# Tuning a nanobody against a bacterial thioesterase

Our target is a bacterial acyl-CoA thioesterase of the YbgC/FadM family. The site we'll look at spans a helix, the loop after it and nearby strands.

Target sequence: MQIRVYYEDTDTGGIVYHSNYLNFCERARSETFFQKGLSPDMPTGGFVVKKIIANYLKPAKLGDLLDVKSSLKQIKAASFILIQSVYKDDIKLFEAEIILAYINREGHPQKIEDELKEIIVSLFDG

Starting nanobody, numbered sequentially rather than by an antibody scheme: EVQLVESGGGLVQAGGSLRLSCAASGRTSSLYLMGWFRQAPGKERTFVARIRWDDGYTYYADSVKGRFTISRDNAKNTVYLQMNSLKPEDTAIYYCAALDRSRVVIGSLYWGQGTQVTVSS

Folding the sequences together gives this model.
């Protein structure tokens, strides 16, 4: 999934502000879920980020064209784990392990039923 | 709320072309993605193509790559699906869908009513 770096993504020096890599990752997840006719925020609940382990390898700059790649690391009873990476010209700039918890509309953890697990596998394990 | 209205469906012979349109109206300022899905008789709805509203980045299902082209006209709040080299297997009800950027709105994916495309052999 490609993203152009615009001025609003950068600090005053034209370097992508560190939190915006996570926004790029979130956009990639949303675009991927769309392929199954789903939003990340479903009527039964949604996925929220529980934990992020991020590595900032090289900076992205204003005007860069980035490629965000997502892969499934693990799927658990009430969560799943993605590895999301940001590239420019086949050079990895950023990588994160992202734990996404499935919560109901009251904010409590809920089981990912088998049908939803199959959707997650089909979207991200390919 | 966003309303989506598809048009351009119809009957076409195999090898032919058809162009679908989907006009968005209502609260369109937060649109992030628009796209097309299709549902063949007795089958589940499947993804066809999507376009990112802001920059026009496109993505296609493998079954339509090279034959179908999605495009947008931001001024008209309209997305198009140009379908070339049509096959009988492309026969389906085609649905327009949109994703809103509002992160506080659960279930912000919008659907149109659908338009029938029939490809005869």
């Amino acid at each position: 999934m490609q993203i152009r770096v615009y001025y609003e993504d950068t600090d005053t020096g034209g370097i992508v502000y560190h939190s915006n890599y996570l926004n790029f990752c979130e956009r990639a997840r949303s675009e991927t879920f769309f392929q199954k006719g789903l939003s990340p925020d479903m009527p039964t609940g949604g996925f929220v980020v529980k934990k992020i382990i991020a590595n900032y390898l090289k900076p992205a700059k204003l005007g860069d064209l980035l490629d965000v790649k997502s892969s499934l690391k693990q799927i658990k009873a009430a969560s799943f784990i993605l590895i999301q990476s940001v590239y420019k010209d086949d050079i990895k700039l950023f990588e994160a392990e992202i734990i996404l918890a499935y919560i109901n509309r009251e904010g409590h953890p809920q089981k990912i039923e088998d049908e939803l697990k199959e959707i997650i596998v089909s979207l991200f394990d390919g | 709320e966003v309303q989506l209205v598809e048009s351009g469906g119809g009957l076409v012979q195999a090898g032919g072309s058809l162009r679908l349109s989907c006009a968005a109206s209502g609260r369109t300022s937060s649109l992030y993605l628009m796209g097309w899905f299709r549902q063949a008789p007795g089958k589940e709805r499947t993804f066809v193509a999507r376009i990112r509203w802001d920059d026009g980045y496109t993505y296609y299902a493998d079954s339509v790559k090279g034959r179908f082209t999605i495009s947008r006209d931001n001024a008209k709040n309209t997305v198009y699906l140009q379908m070339n080299s049509l096959k009988p297997e492309d026969t389906a009800i085609y649905y327009c869908a949109a994703l809103d950027r509002s992160r506080v709105v659960i279930g912000s994916l919008y659907w149109g009513q659908g338009t029938q495309v029939t490809v005869s052999s």

At the outset, the nanobody's CDRs and framework gather around the target's Glu31, Phe34 and Gln35. All the structures and binding effects we'll discuss are computed, not measured.

Each variant is built on the best design so far and compared with it. Mutated residues always belong to the nanobody, and the partners they touch belong to the target.

## D55H

We begin in CDR2, where Asp55 grazes the target's Tyr6. Histidine here is predicted to be strongly deleterious, so we keep the starting design. No reliable pose emerges, and such a faint original contact doesn't explain why.

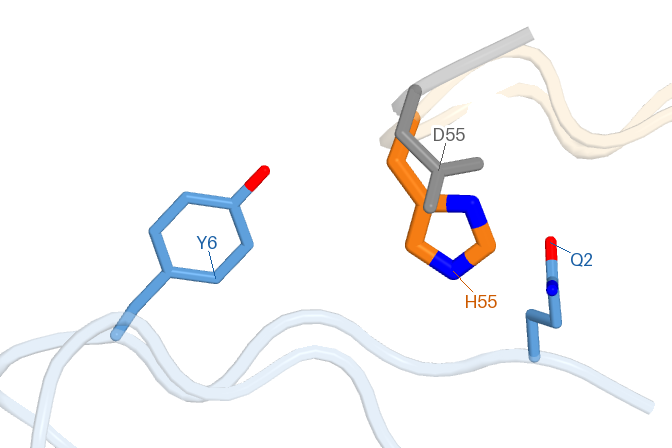
D55H near the target's Gln2 and Tyr6, with the old side chain gray, the new one orange and target residues blue. Dashes in these pictures mark polar contacts in a single prediction; a bond that most other predictions lack is treated as absent in the text.

## Y32S, L99Q, R103G and V105I

Tyr32 in CDR1 lies against Arg27 and hydrogen-bonds to Glu31. In CDR3, Leu99 rests on Phe34, Arg103 skims Asn23, and Val105 has no lasting partner. The set is predicted to impair binding and is dropped. Its pose is uncertain; lost packing at 32 and 99 is a plausible cause.

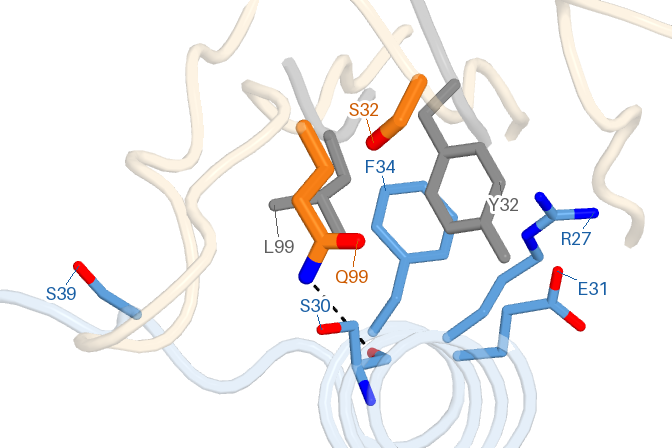
L99Q and Y32S near the target's Arg27, Glu31 and Phe34.

## G107R

Gly107 in CDR3 only brushes Ser39 and Asp41. Arginine is predicted to stabilize the complex, and we carry it forward. It forms a salt bridge with Glu26 and hydrogen-bonds to Ser30, while its backbone bonds to Ser39. Presumably the long side chain helps by reaching polar partners that glycine cannot.

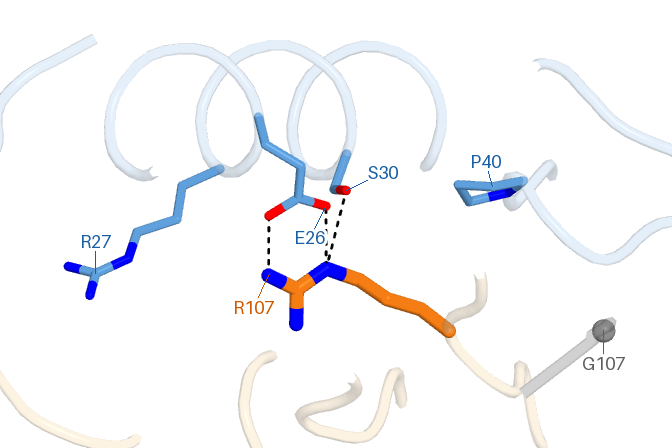
G107R with the target's Glu26, Arg27, Ser30 and Pro40.

## D55H and Y57D

In CDR2, Asp55 grazes Tyr6 and Tyr57 leans on Gln2. This pair is predicted to improve binding, and both stay. His55 and Asp57 pack against Tyr6, with hydrogen bonds from His55 to Glu8 and from Asp57 to Tyr6, though some contacts elsewhere are lost. Since D55H alone fared badly, histidine seems to depend on its new neighbor.

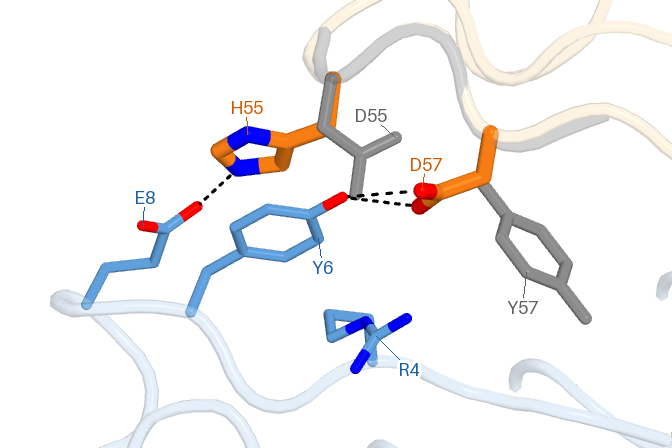
Y57D and D55H with the target's Arg4, Tyr6 and Glu8.

## R52G and L99D

Arg52 in CDR2 now sits near the like-charged Arg27, while Leu99 covers Phe34. The variant is predicted to destabilize the complex severely, and we discard it. There is no dependable pose, but pressing a carboxylate against an aromatic face is probably costly.

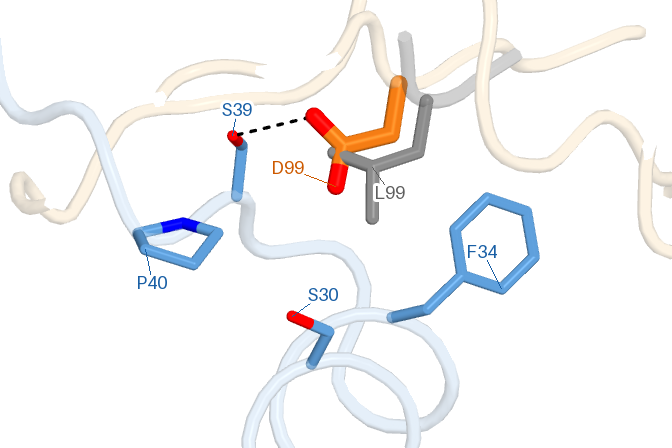
L99D near the target's Ser30, Phe34 and Pro40.

## R52Y and L109F

Here we change Arg52, beside Arg27, and CDR3's Leu109, which nestles against Phe34, Leu38 and Ser39. The pair is predicted to be highly deleterious and isn't kept. Tyr52 hydrogen-bonds to Glu31 and Phe109 adds Phe33 and Gly37, but the pose shifts and His55 loses Glu8. The bulkier ring may be displacing the nanobody, so more local contact needn't mean a better fit.

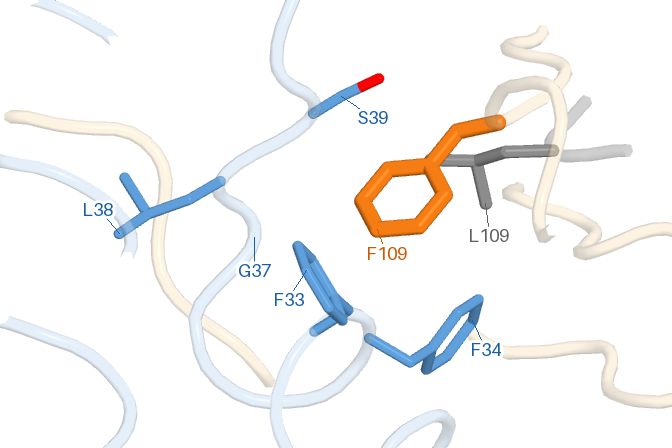
L109F with the target's Phe33, Phe34, Gly37, Leu38 and Ser39.

## R52E and R107K

Arg52 still neighbors Arg27, and Arg107 engages Glu26, Ser30 and Ser39. These mutations are predicted to impair binding, so both arginines remain. Glu52 finds no stable partner, and Lys107 merely skims Phe33, Pro40 and Met42. Lysine keeps the charge without reproducing arginine's bonds, though either mutation could be responsible.

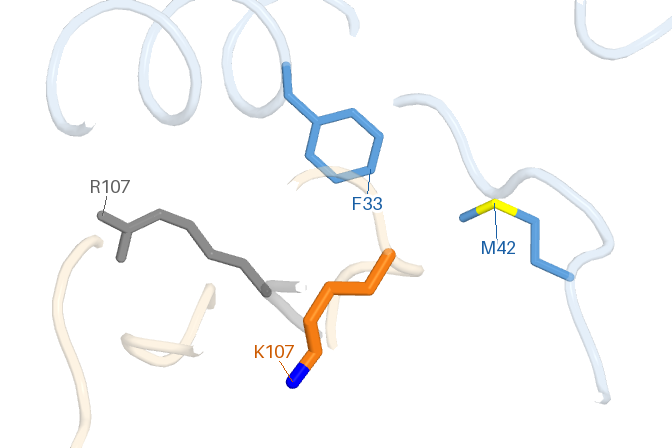
R107K with the target's Phe33 and Met42.

## I106N and R107G

In CDR3, Ile106 rests on Asp41, and Arg107 bridges to Glu26. Changing both is predicted to be beneficial, giving a new best design so far. Asn106 packs on Pro40 and Asp41 and hydrogen-bonds to the backbone of the target's Phe47. Gly107 bonds backbone to backbone with Asp41, and the nanobody's Ser108 also bonds to Asp41. This network apparently outweighs the lost salt bridge.

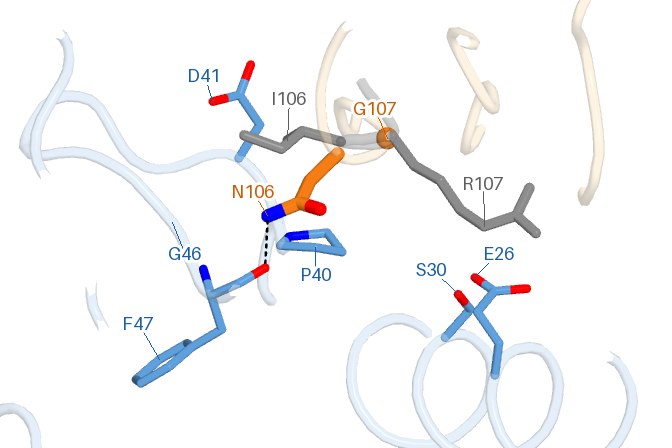
R107G and I106N with the target's Glu26, Pro40, Asp41 and Phe47.

## Y32M, R103G, V105H and G107R

Tyr32 lies on Arg27, Arg103 has no lasting partner, Val105 brushes Asp41, and Gly107 holds Asp41's backbone. Together the mutations are predicted to stabilize the complex, and all are retained. Arg107 regains Glu26 and touches Pro40, while the other new residues make no persistent contact. Elsewhere, the nanobody's Arg52 pairs with Glu31. The salt bridges may help, but we can't credit any one mutation.

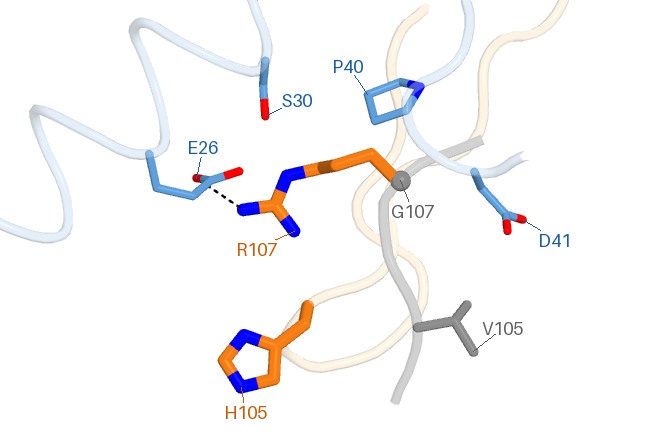
G107R and V105H with the target's Glu26, Pro40 and Asp41.

## R107P

Arg107 now pairs with Glu26 and lies against Pro40. Proline is predicted to improve binding, and we adopt it. The backbone bond to Asp41 returns, and the nanobody's His105 and Asn106 settle against Ile103 and Pro40, respectively. Arginine probably helped through its reach, whereas proline may do better by stiffening CDR3 in a shape that fits.

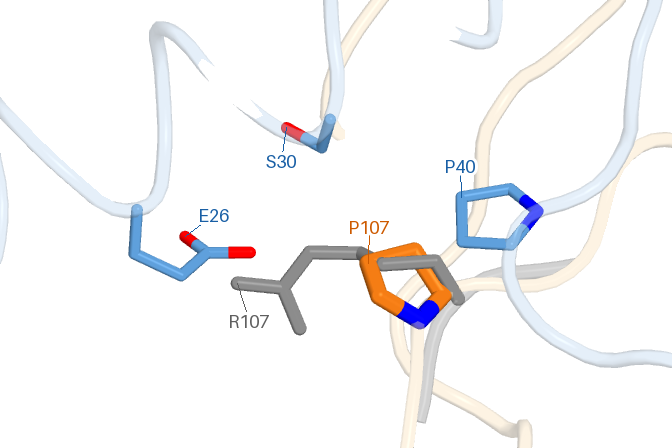
R107P with the target's Glu26, Ser30 and Pro40.

## D57R, A98D, S108G and L109P

Asp57 bonds to Tyr6, Ala98 grazes Phe34, and Ser108 bonds to Asp41. Leu109 lines Phe34 and the loop from Gly37 to Ser39, bonding to Ser39 through its backbone. This variant is predicted to impair binding drastically and is set aside. No credible pose results. Among several possible causes, proline lacks both leucine's reach and a backbone hydrogen-bond donor.

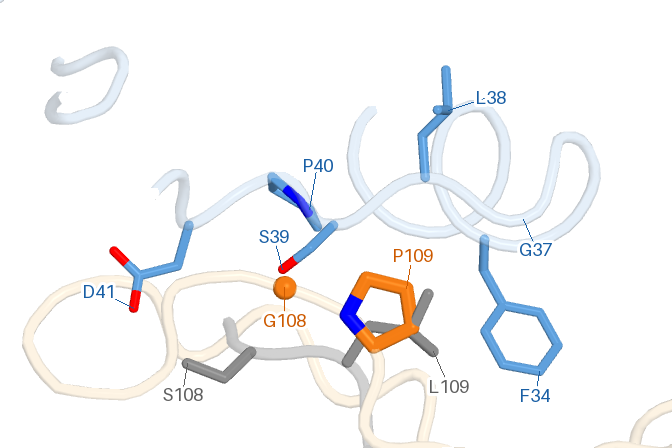
L109P and S108G near the target's Phe34, Ser39 and Asp41.

## A97Q and H105L

In CDR3, Ala97 sits against Phe34, while His105 packs on Val48 and Ile103 and bonds to Asn104's backbone. The pair is predicted to be strongly deleterious, and we leave it behind. With no trustworthy pose, we can only infer that glutamine crowds Phe34 or that histidine's hydrogen bond is missed.

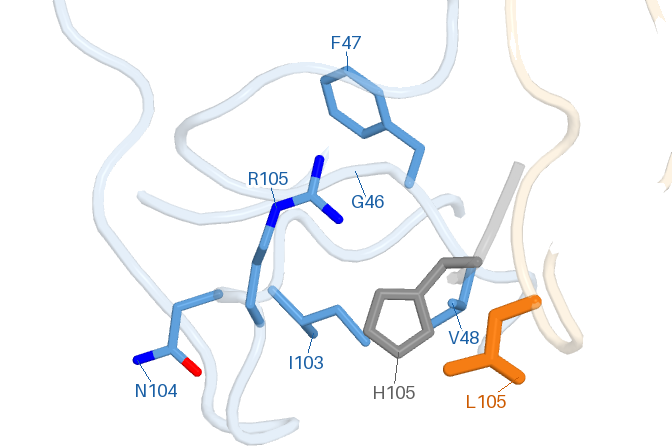
H105L near the target's Val48, Ile103 and Asn104.

## R50Q

Arg50 in CDR2 forms a salt bridge with Glu31 and lies on Phe34. Glutamine is predicted to destabilize the complex, so arginine stays. Gln50 hydrogen-bonds to Glu31 and Gln35, but neither it nor the nanobody's Phe47 packs on Phe34. Neutral hydrogen bonds seem a poor substitute for charge and packing together.

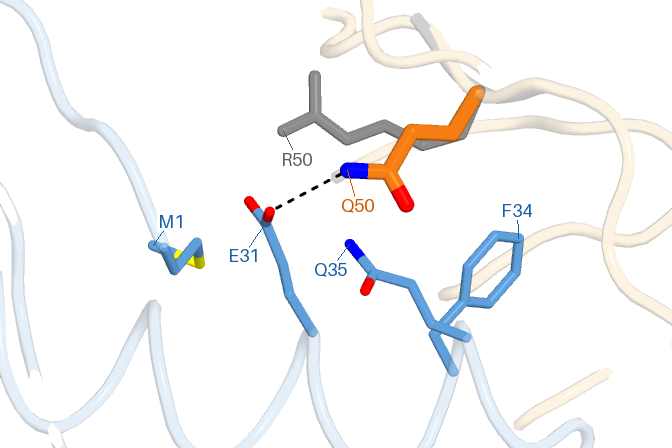
R50Q with the target's Glu31, Phe34 and Gln35.

## G35Y, V104I, N106L and S108D

Gly35 in CDR1 brushes Phe34, and Val104 skims Asp41 and Arg105. Asn106 bonds to the target's Phe47 backbone, and Ser108 to Asp41. The combination is predicted to impair binding severely and is rejected. The pose is unresolved, but tyrosine may crowd Phe34, leucine cannot supply asparagine's bond, and aspartate could repel Asp41.

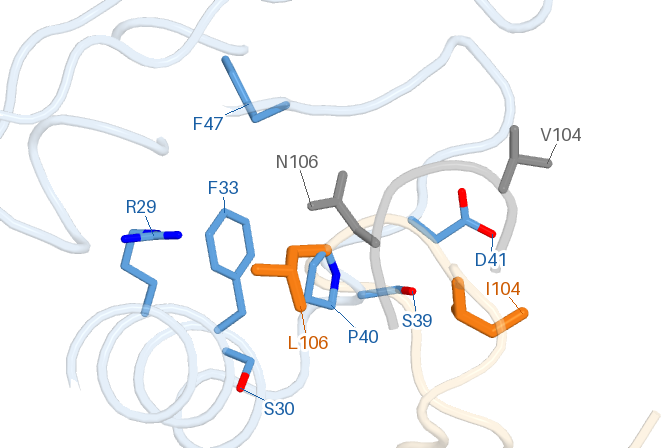
N106L and V104I near the target's Pro40, Asp41 and Phe47.

## L99G

Leu99 now touches Ser30, Phe34 and Pro40. Removing its side chain is predicted to destabilize the complex greatly, so we keep leucine. Glycine hardly reaches Phe34, which suggests that hydrophobic filling matters here. That also fits the earlier variants carrying glutamine or aspartate at 99.

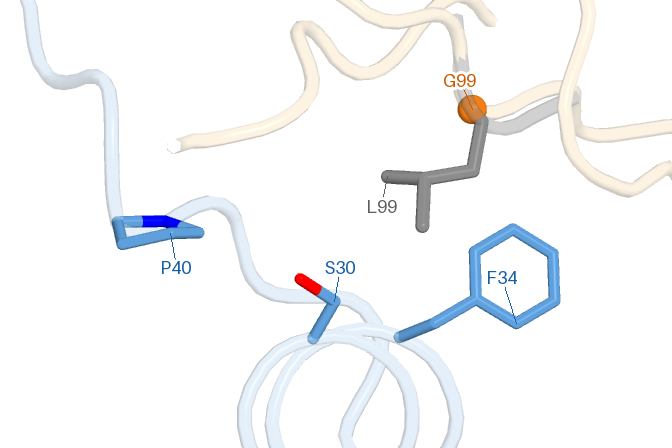
L99G with the target's Ser30, Phe34 and Pro40.

## D57Y

Asp57 packs against Tyr6 and hydrogen-bonds to it. Restoring tyrosine is predicted to be deleterious, and aspartate stays. Tyr57 leans on Gln2 instead, which supports the idea that the short polar side chain helps CDR2 engage Tyr6.

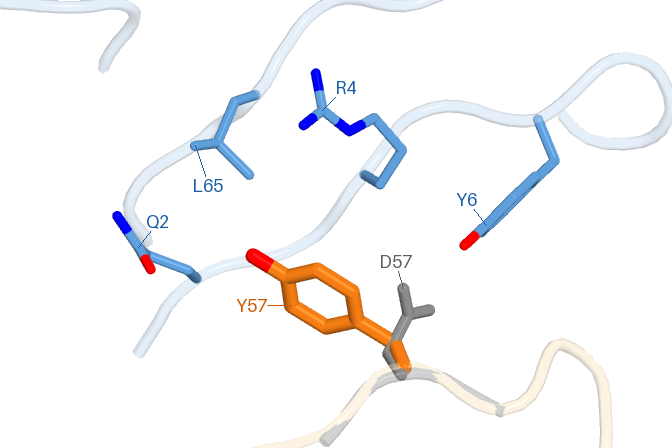
D57Y with the target's Gln2, Arg4 and Tyr6.

## L33Y, G35W, H105Y and S108N

In CDR1, Leu33 rests on Glu31 and Phe34, and Gly35 grazes Phe34. His105 contacts Val48, Ile103 and Asn104, and Ser108 bonds to Asp41. These mutations are predicted to impair binding sharply, and none is kept. No convincing pose forms, perhaps because the larger side chains lack room.

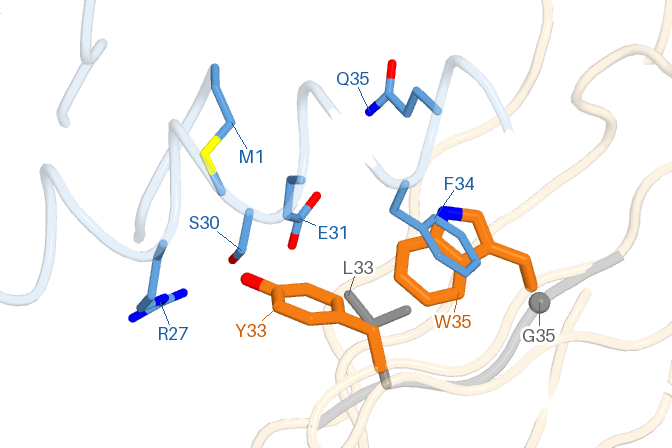
L33Y and G35W near the target's Glu31, Phe34 and Gln35.

## What the predictions favor

The best design overall is the R107P variant, which differs from the start by Y32M, D55H, Y57D, R103G, V105H, I106N and G107P. It is predicted to improve binding greatly over the start, with a confidently modelled interface.

Final nanobody: EVQLVESGGGLVQAGGSLRLSCAASGRTSSLMLMGWFRQAPGKERTFVARIRWDHGDTYYADSVKGRFTISRDNAKNTVYLQMNSLKPEDTAIYYCAALDRSGVHNPSLYWGQGTQVTVSS

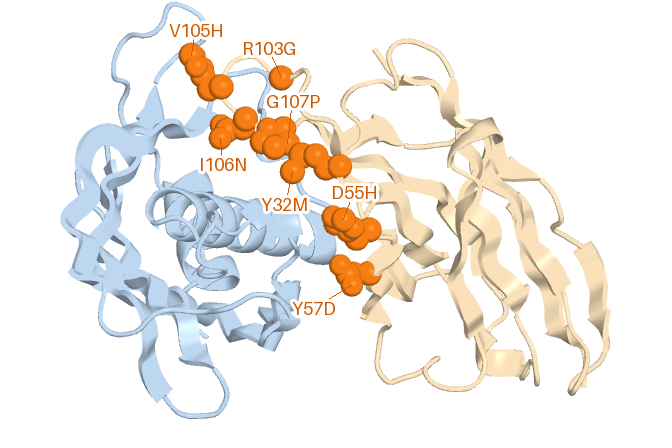
The final complex, with the target pale blue, the nanobody pale orange and side chains that differ from the start as orange spheres.

So what does this target want? The predictions favor a snug hydrophobic cover for its Phe34, supplied by the nanobody's Leu33, Phe37, Phe47, Ala97, Leu99 and Leu109. They favor positive charge facing the target's acidic helix residues, with the nanobody's Arg50 and Arg52 at Glu31 and its Arg101 at Glu26.

At the target's Tyr6 and Glu8, the preferred partners are His55 and Asp57 together. Along the target's Ser39 to Asp41 loop and neighboring strands, the preference is for a shaped, hydrogen-bonding CDR3: histidine at 105, asparagine at 106, proline at 107 and serine at 108.

The predictions argue against stripping Leu99, neutralizing Arg50 or pairing His55 with Tyr57. More tentatively, since these mutations came in groups, avoid extra bulk or buried charge around the target's Phe34, and avoid trading CDR3's hydrogen-bonding side chains for purely hydrophobic ones.